# Mutating a nanobody against a Bacteroidota sorting domain

An aspartate on a target strand offered its backbone to two leucines of the nanobody. Around it lay isoleucines, bordered by arginines and lysines. The target was a secretion system C-terminal sorting domain-containing protein from unclassified Bacteroidota.

Target sequence: MSYNITFGINVITTGNENIFTEKQNISVFPNPSVTHTTINFSNPNNERFSLIIFNPIGQVVSKIDGIKNNSIRINTKDLKSGVYFFQLQNQYGIAGNGKFIRE

Starting nanobody: QVQLQESGGGLVQAGGSLRLSCAASGRTFSIKSVGWFRQAPGKEREFVAAINLKIGPSYDADSVKGRFAISRDNAKNTVYLQMNSLKPEDTAVYYCAANGRFVLSLDSEDYDYWGQGTQVTVSS

Backbone model:
Amino acid sequence: MSYNITFGINVITTGNENIFTEKQNISVFPNPSVTHTTINFSNPNNERFSLIIFNPIGQVVSKIDGIKNNSIRINTKDLKSGVYFFQLQNQYGIAGNGKFIRE
Amino acid sequence: QVQLQESGGGLVQAGGSLRLSCAASGRTFSIKSVGWFRQAPGKEREFVAAINLKIGPSYDADSVKGRFAISRDNAKNTVYLQMNSLKPEDTAVYYCAANGRFVLSLDSEDYDYWGQGTQVTVSS
Repeated sequence: MSYNITFGINVITTGNENIFTEKQNISVFPNPSVTHTTINFSNPNNERFSLIIFNPIGQVVSKIDGIKNNSIRINTKDLKSGVYFFQLQNQYGIAGNGKFIRE
Repeated sequence: QVQLQESGGGLVQAGGSLRLSCAASGRTFSIKSVGWFRQAPGKEREFVAAINLKIGPSYDADSVKGRFAISRDNAKNTVYLQMNSLKPEDTAVYYCAANGRFVLSLDSEDYDYWGQGTQVTVSS
């Protein structure tokens, strides 16, 4: 699924809707975030991941490549308060998604 | 084409602080994001922190756990790494690196421009 998000909805389009729910093994802590949060995920094959973060109107506010372990720590101090959405992608496409709240 | 120069390293006691600077010169409009990496003797280069020069969150490695803060001063073409609560394990040569995309990377191989490094030594 692409990371295009339309206002007011999160649209993840695949040929099979149950794929992304079966792959979700992601935790986000602390959430809500005040200054930081960490996204933890499964990476047993040591794959290279990308993280894409969206604001509520679907604009990409950050993208980071080269994630080779099973976690990524995000400094959220400069983000406005609100809900943020994210996708984790690997070489096969979207591997997971989630959200966090910046207080 | 683009030159990066680190400064601010030195010897400091455990628990102390240092602020590293990465000054960019040359075709600085080509630089869109900056990362800090470090390398201790006999070890592989390790990601420390990165920042997008436009907007958005910064990212830091779990090993520094929020003790370090990356920031920017675009008017001076300079990125800073504020290092607090330093530990002997933070001893390394610190490098700044830059790429021409507004996409950060934790992978050192994705960076096109590198500084020469500045030594940070933390005594116990």

Numbering runs sequentially along each chain, without an antibody scheme, and all mutations were in the binder. Structures and outcomes alike were computed, with no assay behind them.

## 1. Position 53

The first mutant had proline in place of Leu53, a CDR2 residue with no consistent target contact. The modelled interface improved greatly, and this mutant became the baseline. Proline made no consistent contact either, so contacts did not explain the gain; its ring may have stiffened the loop.

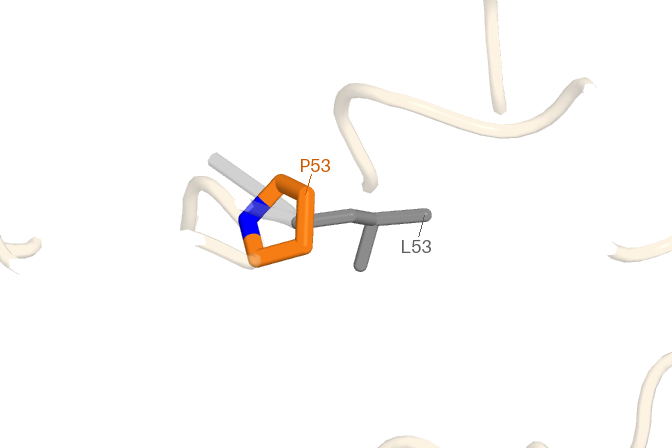
Proline (orange) in place of Leu53 (gray), with no target residue (blue in other close-ups) near enough to draw. Only one of the repeated predictions is pictured each time, with dashes for its possible hydrogen bonds; the text follows the consensus of the predictions, so the two can differ.

## 2. Position 104

Lysine went in place of CDR3's Leu104, which lay against target Ile64 and shared a backbone hydrogen bond with target Asp65. The mutation was computed to be unfavorable and was dropped. Lysine kept the bond but lost the packing, and CDR2 contacts shifted, suggesting that leucine's branched hydrocarbon fitted better.

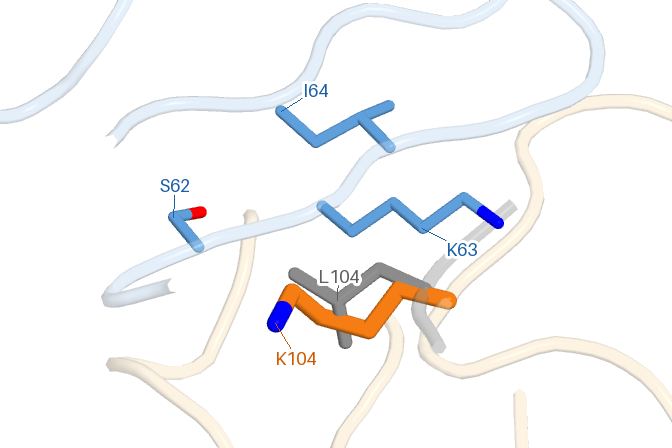
Lysine in place of Leu104, beside target Ser62, Lys63 and Ile64.

## 3. Positions 59 and 106

This mutant combined lysine in place of Tyr59 with phenylalanine in place of Leu106. The tyrosine had covered target Ile64, Ile72 and Ile74 and hydrogen-bonded to Ser62. The leucine had touched target Ile64, Ile67 and Ile72, pairing backbones with Asp65.

The modelled interface deteriorated sharply, so the baseline stood. The binder could not be placed reliably. Charge against isoleucines or excess bulk could have been responsible.

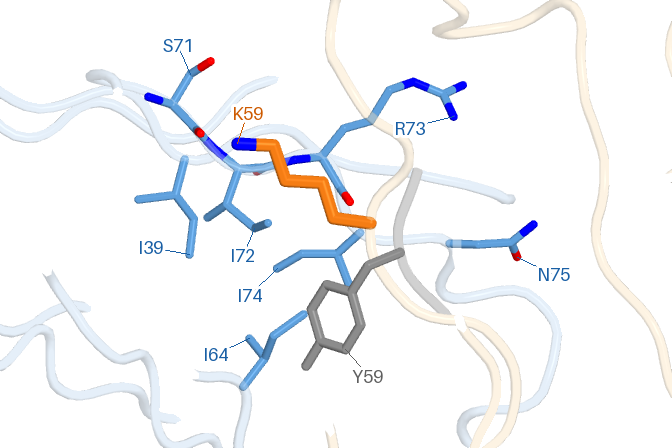
Lysine in place of Tyr59, overlaid on the baseline's pose near target Ile64, Ile72 and Ile74.

## 4. Position 106

Next came arginine in place of Leu106, among the same target isoleucines. It was computed to be strongly unfavorable and was discarded. No dependable arrangement emerged, plausibly because a long, charged side chain suited this nonpolar patch poorly.

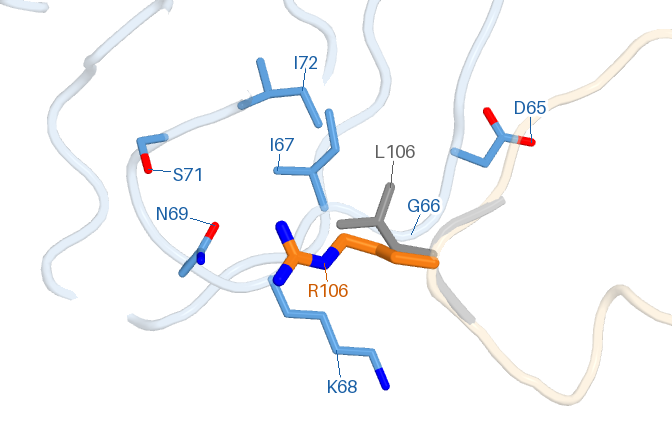
Arginine in place of Leu106, overlaid on the baseline's pose near target Asp65, Ile67 and Ile72.

## 5. Position 104

Phenylalanine in place of Leu104 changed the side chain resting on target Ile64. The modelled interface deteriorated severely, and leucine stayed. With the binder's placement now uncertain, hydrophobicity alone appeared insufficient; shape probably mattered too.

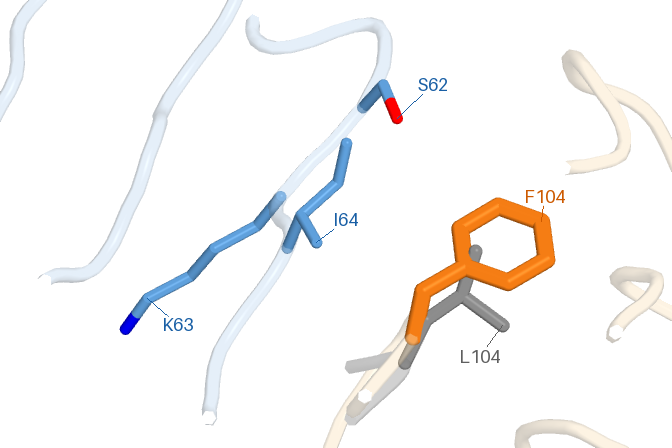
Phenylalanine in place of Leu104, near target Lys63 and Ile64.

## 6. Position 107

Histidine was put in place of Asp107, which formed salt bridges with target Arg48 and Lys68 and touched Gly66. Computed to be highly unfavorable, it was not kept. The complex became ill-defined, perhaps because a mostly neutral ring could not replace a carboxylate between positive charges.

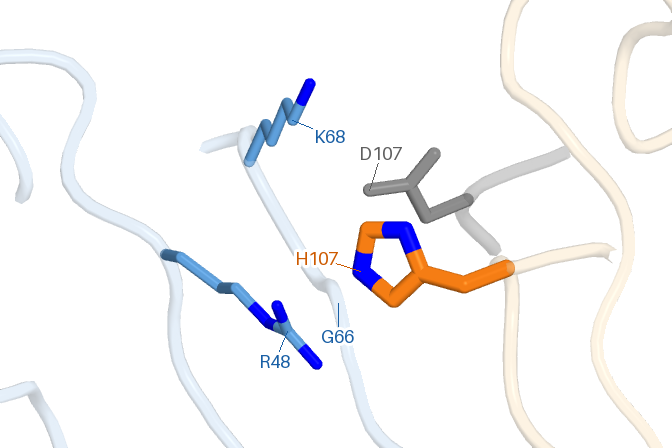
Histidine in place of Asp107, with target Arg48, Gly66 and Lys68.

## 7. Position 56

This mutant carried tryptophan in place of Gly56, which only grazed target Val61. The modelled interface deteriorated, and glycine remained. Tryptophan reached target Val61, Ser62, Asn75 and Leu79, but binder Pro57 lost packing and binder Ser58 lost its backbone bond to target Asn75. The ring apparently gained contacts by displacing its neighbors.

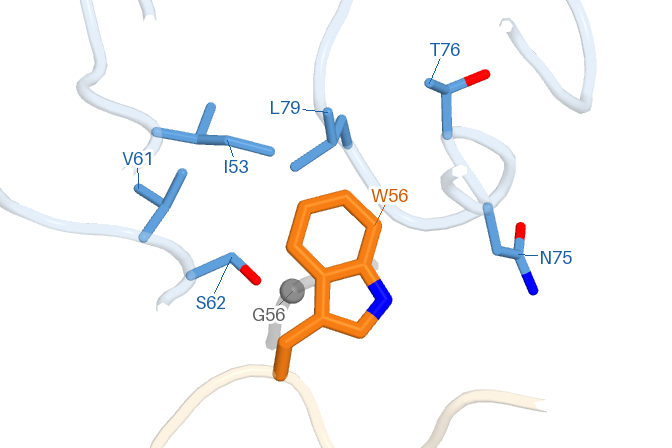
Tryptophan in place of Gly56, near target Val61, Ser62, Asn75 and Leu79.

## 8. Position 106

Alanine in place of Leu106 shortened the side chain that met target Ile64, Ile67 and Ile72. This was computed to be very unfavorable, leaving the baseline unchanged. No reliable placement was found. Together with the arginine result, this suggested a need for both reach and nonpolar character.

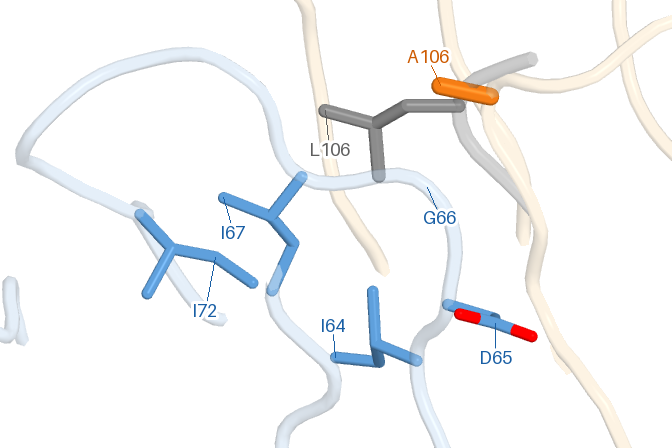
Alanine in place of Leu106, beside target Ile64, Ile67 and Ile72.

## 9. Positions 57 and 106

Alanines went in place of both Pro57, which touched target Ser62, Ile74 and Leu79, and Leu106, on the isoleucine patch. The modelled interface deteriorated greatly, and neither was retained. The binding geometry was unresolved. Alanine at 106 had done this alone, so little could be learned about position 57.

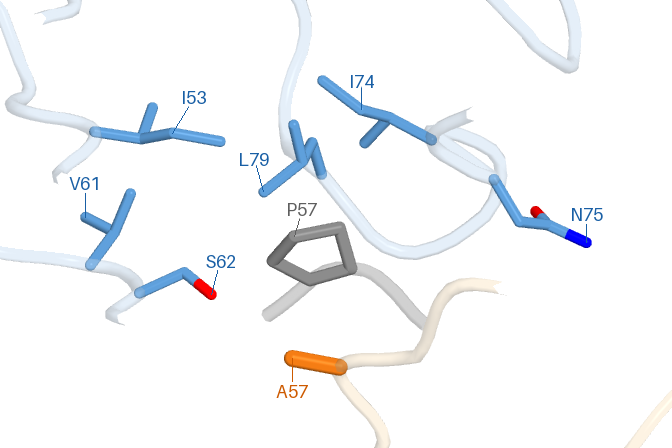
Alanine in place of Pro57, overlaid on the baseline's pose near target Ser62, Ile74 and Leu79.

## 10. Positions 57 and 59

Lysine in place of Pro57 accompanied glutamate in place of Tyr59; both old residues contacted target Ser62 and Ile74. The pair was computed to be strongly unfavorable and was set aside. The binder found no convincing position, possibly because burying charges against hydrocarbon is costly.

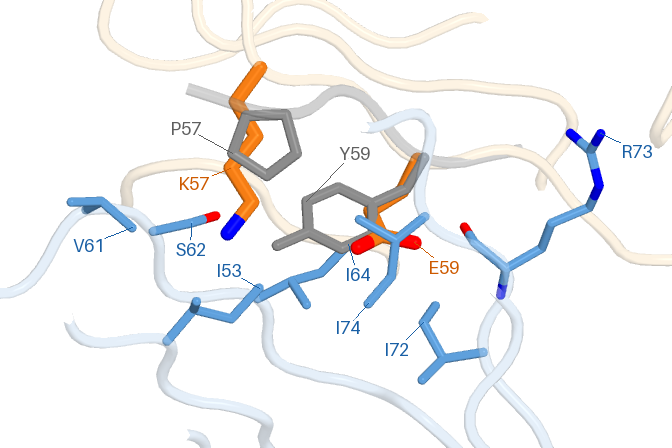
Lysine in place of Pro57 and glutamate in place of Tyr59, overlaid on the baseline's pose near target Ser62 and Ile74.

## 11. Positions 57 and 59

On that same surface came serine in place of Pro57 and phenylalanine in place of Tyr59. A large deterioration of the modelled interface left the baseline standing. Serine had no lasting contact, phenylalanine touched only target Ile64 and Ile72, and binder Ser58 lost its backbone bond. Reduced packing may have loosened CDR2.

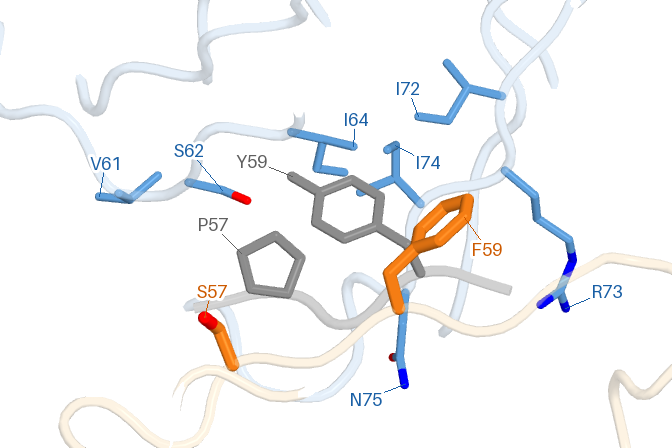
Serine in place of Pro57 and phenylalanine in place of Tyr59, near target Ile64, Ile72 and Ile74.

## 12. Positions 57 and 104

Leucine in place of Pro57 was paired with tyrosine in place of Leu104, altering residues that touched target Leu79 and Ile64, respectively. The mutant was computed to be highly unfavorable and was dropped. Its uncertain placement echoed phenylalanine at 104, although neither mutation was isolated here.

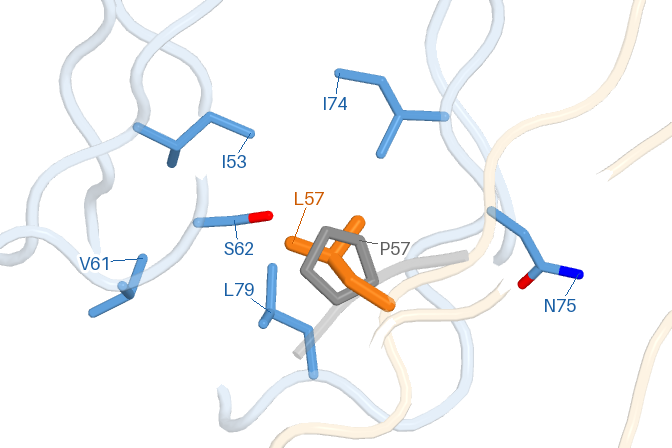
Leucine in place of Pro57, near target Ile53, Ile74 and Leu79.

## 13. Positions 57 and 59

Leucine in place of Pro57 now came with phenylalanine in place of Tyr59, again over target Ser62 and Ile74. The modelled interface improved greatly, and both mutations entered the baseline.

Leucine reached target Ile53 and Leu79, while phenylalanine covered target Ile64, Ile72 and Ile74. Binder Asn52 gained hydrogen bonds to target Val61 and Ser62, and binder Ile55 settled against that valine. A better-seated CDR2 apparently outweighed losses that included binder Asp60's salt bridge to target Arg73.

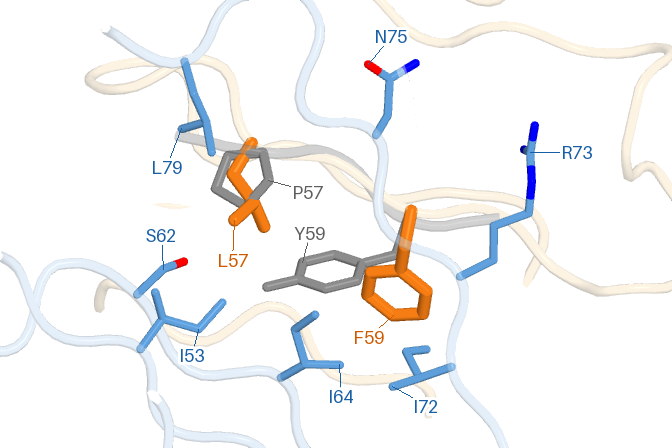
Leucine in place of Pro57 and phenylalanine in place of Tyr59, with target Ile53, Ile64, Ile72 and Leu79.

## 14. Positions 57 and 109

Proline returned in place of Leu57, which touched target Ile53 and Leu79, alongside serine in place of Glu109, which had no regular partner. The modelled interface deteriorated sharply, so the baseline held. Proline resumed its former contacts, but those with target Ile53 and Val61 vanished, hinting that position 57 was responsible.

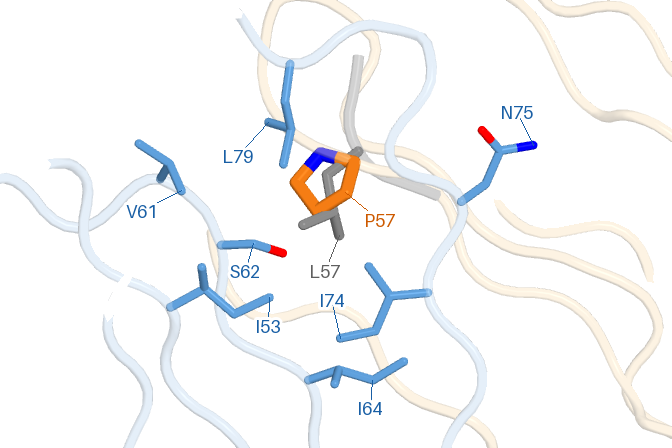
Proline in place of Leu57, near target Ile53, Ser62, Ile74 and Leu79.

## 15. Position 102

Tyrosine went in place of Phe102, whose backbone hydrogen-bonded to that of target Lys63. The mutation was computed to be roughly neutral and was not adopted. The bond persisted, as expected for a contact that did not involve the ring.

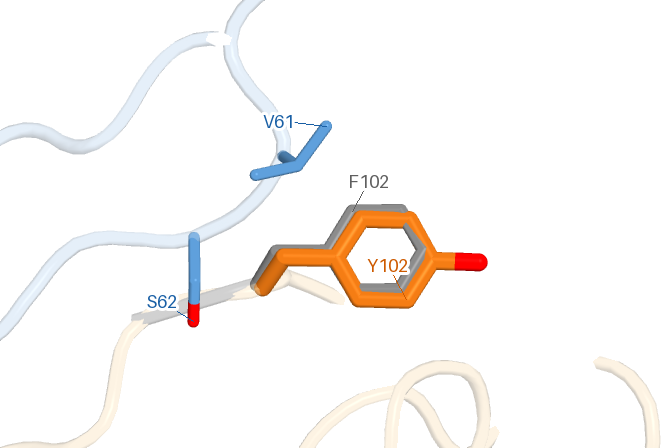
Tyrosine in place of Phe102, near target Val61 and Ser62.

## 16. Position 59

Tyrosine in place of Phe59 restored a hydroxyl to the ring covering target Ile64, Ile72 and Ile74. The modelled interface fared about the same, and phenylalanine stayed. Tyrosine still touched the first two isoleucines. Since either ring served, Leu57 probably drove mutant 13's gain, and Tyr104 mutant 12's loss.

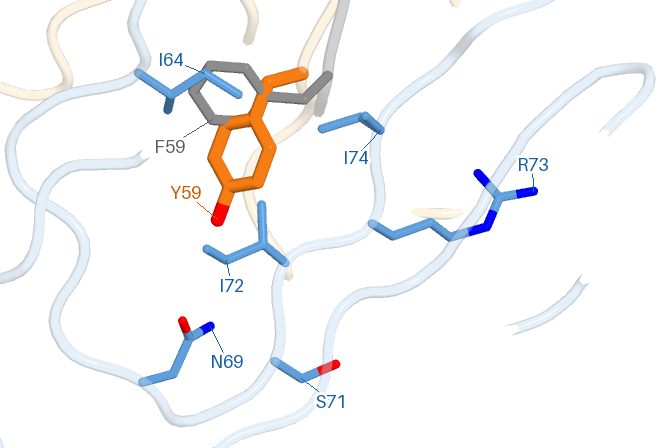
Tyrosine in place of Phe59, beside target Ile64, Ile72 and Ile74.

## 17. Position 109

Serine in place of Glu109, which lacked a stable target contact, was then tried alone. Its computed effect was negligible, and the baseline remained. Serine found no partner either, further implicating the loss of Leu57 in mutant 14.

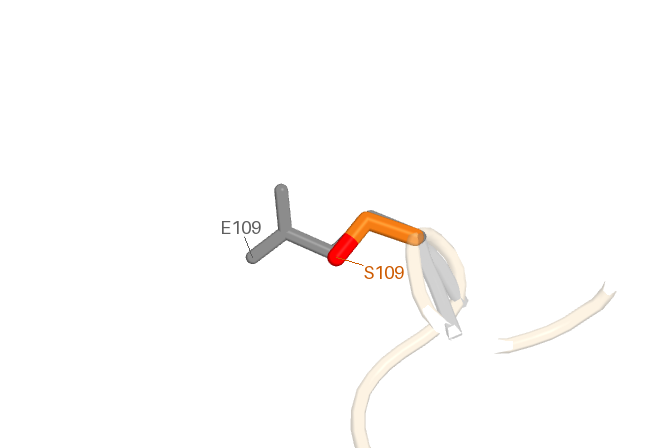
Serine in place of Glu109, with no target residue close enough to show.

## 18. Position 55

Phenylalanine was placed at Ile55, which rested on target Val61 and Leu79. This was computed to be unfavorable, and isoleucine was kept. The ring touched only the valine, and binder Asn52 lost its bond to target Ser62. Although binder Arg72 gained packing against target Asp78, the smaller, branched residue seemed to fit better.

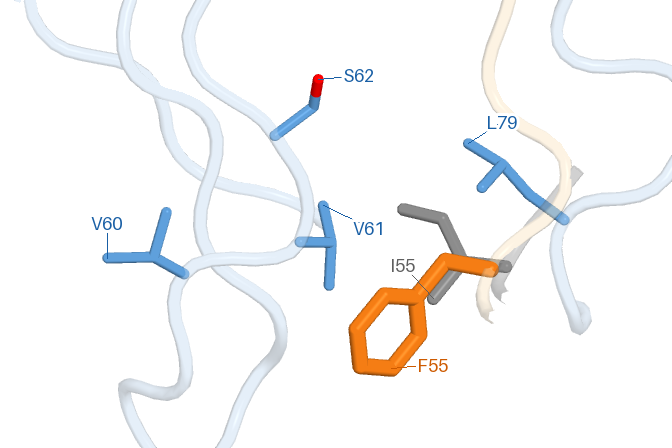
Phenylalanine in place of Ile55, near target Val61, Ser62 and Leu79.

## What the predictions favored

The best design was mutant 13, carrying Pro53, Leu57 and Phe59. Its interface was confidently modelled and computed to be far more favorable than the starting one.

Final sequence: QVQLQESGGGLVQAGGSLRLSCAASGRTFSIKSVGWFRQAPGKEREFVAAINPKIGLSFDADSVKGRFAISRDNAKNTVYLQMNSLKPEDTAVYYCAANGRFVLSLDSEDYDYWGQGTQVTVSS

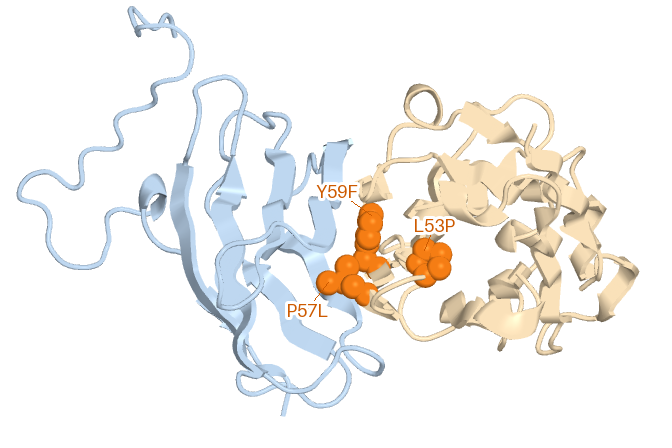
The final complex, with the target pale blue, the binder pale orange and the mutated side chains as orange spheres.

The predictions favored backbone pairing supported by well-fitted nonpolar side chains. Binder residues 102, 104 and 106 paired with the target strand at Lys63 and Asp65, and binder Ser58 with target Asn75.

In CDR2, they favored leucine at 57 reaching target Ile53 and Leu79, phenylalanine or tyrosine at 59 over the isoleucines, isoleucine at 55, glycine at 56, and proline at 53 despite its lack of contacts. In CDR3, they favored leucines at 104 and 106 and aspartate at 107 facing target Arg48. Positions 102 and 109 tolerated the mutations tried.

They argued against charges on the hydrophobic patch, aromatic rings at 55, 56 or 104, shorter side chains at 57 or 106, and losing the negative charge at 107.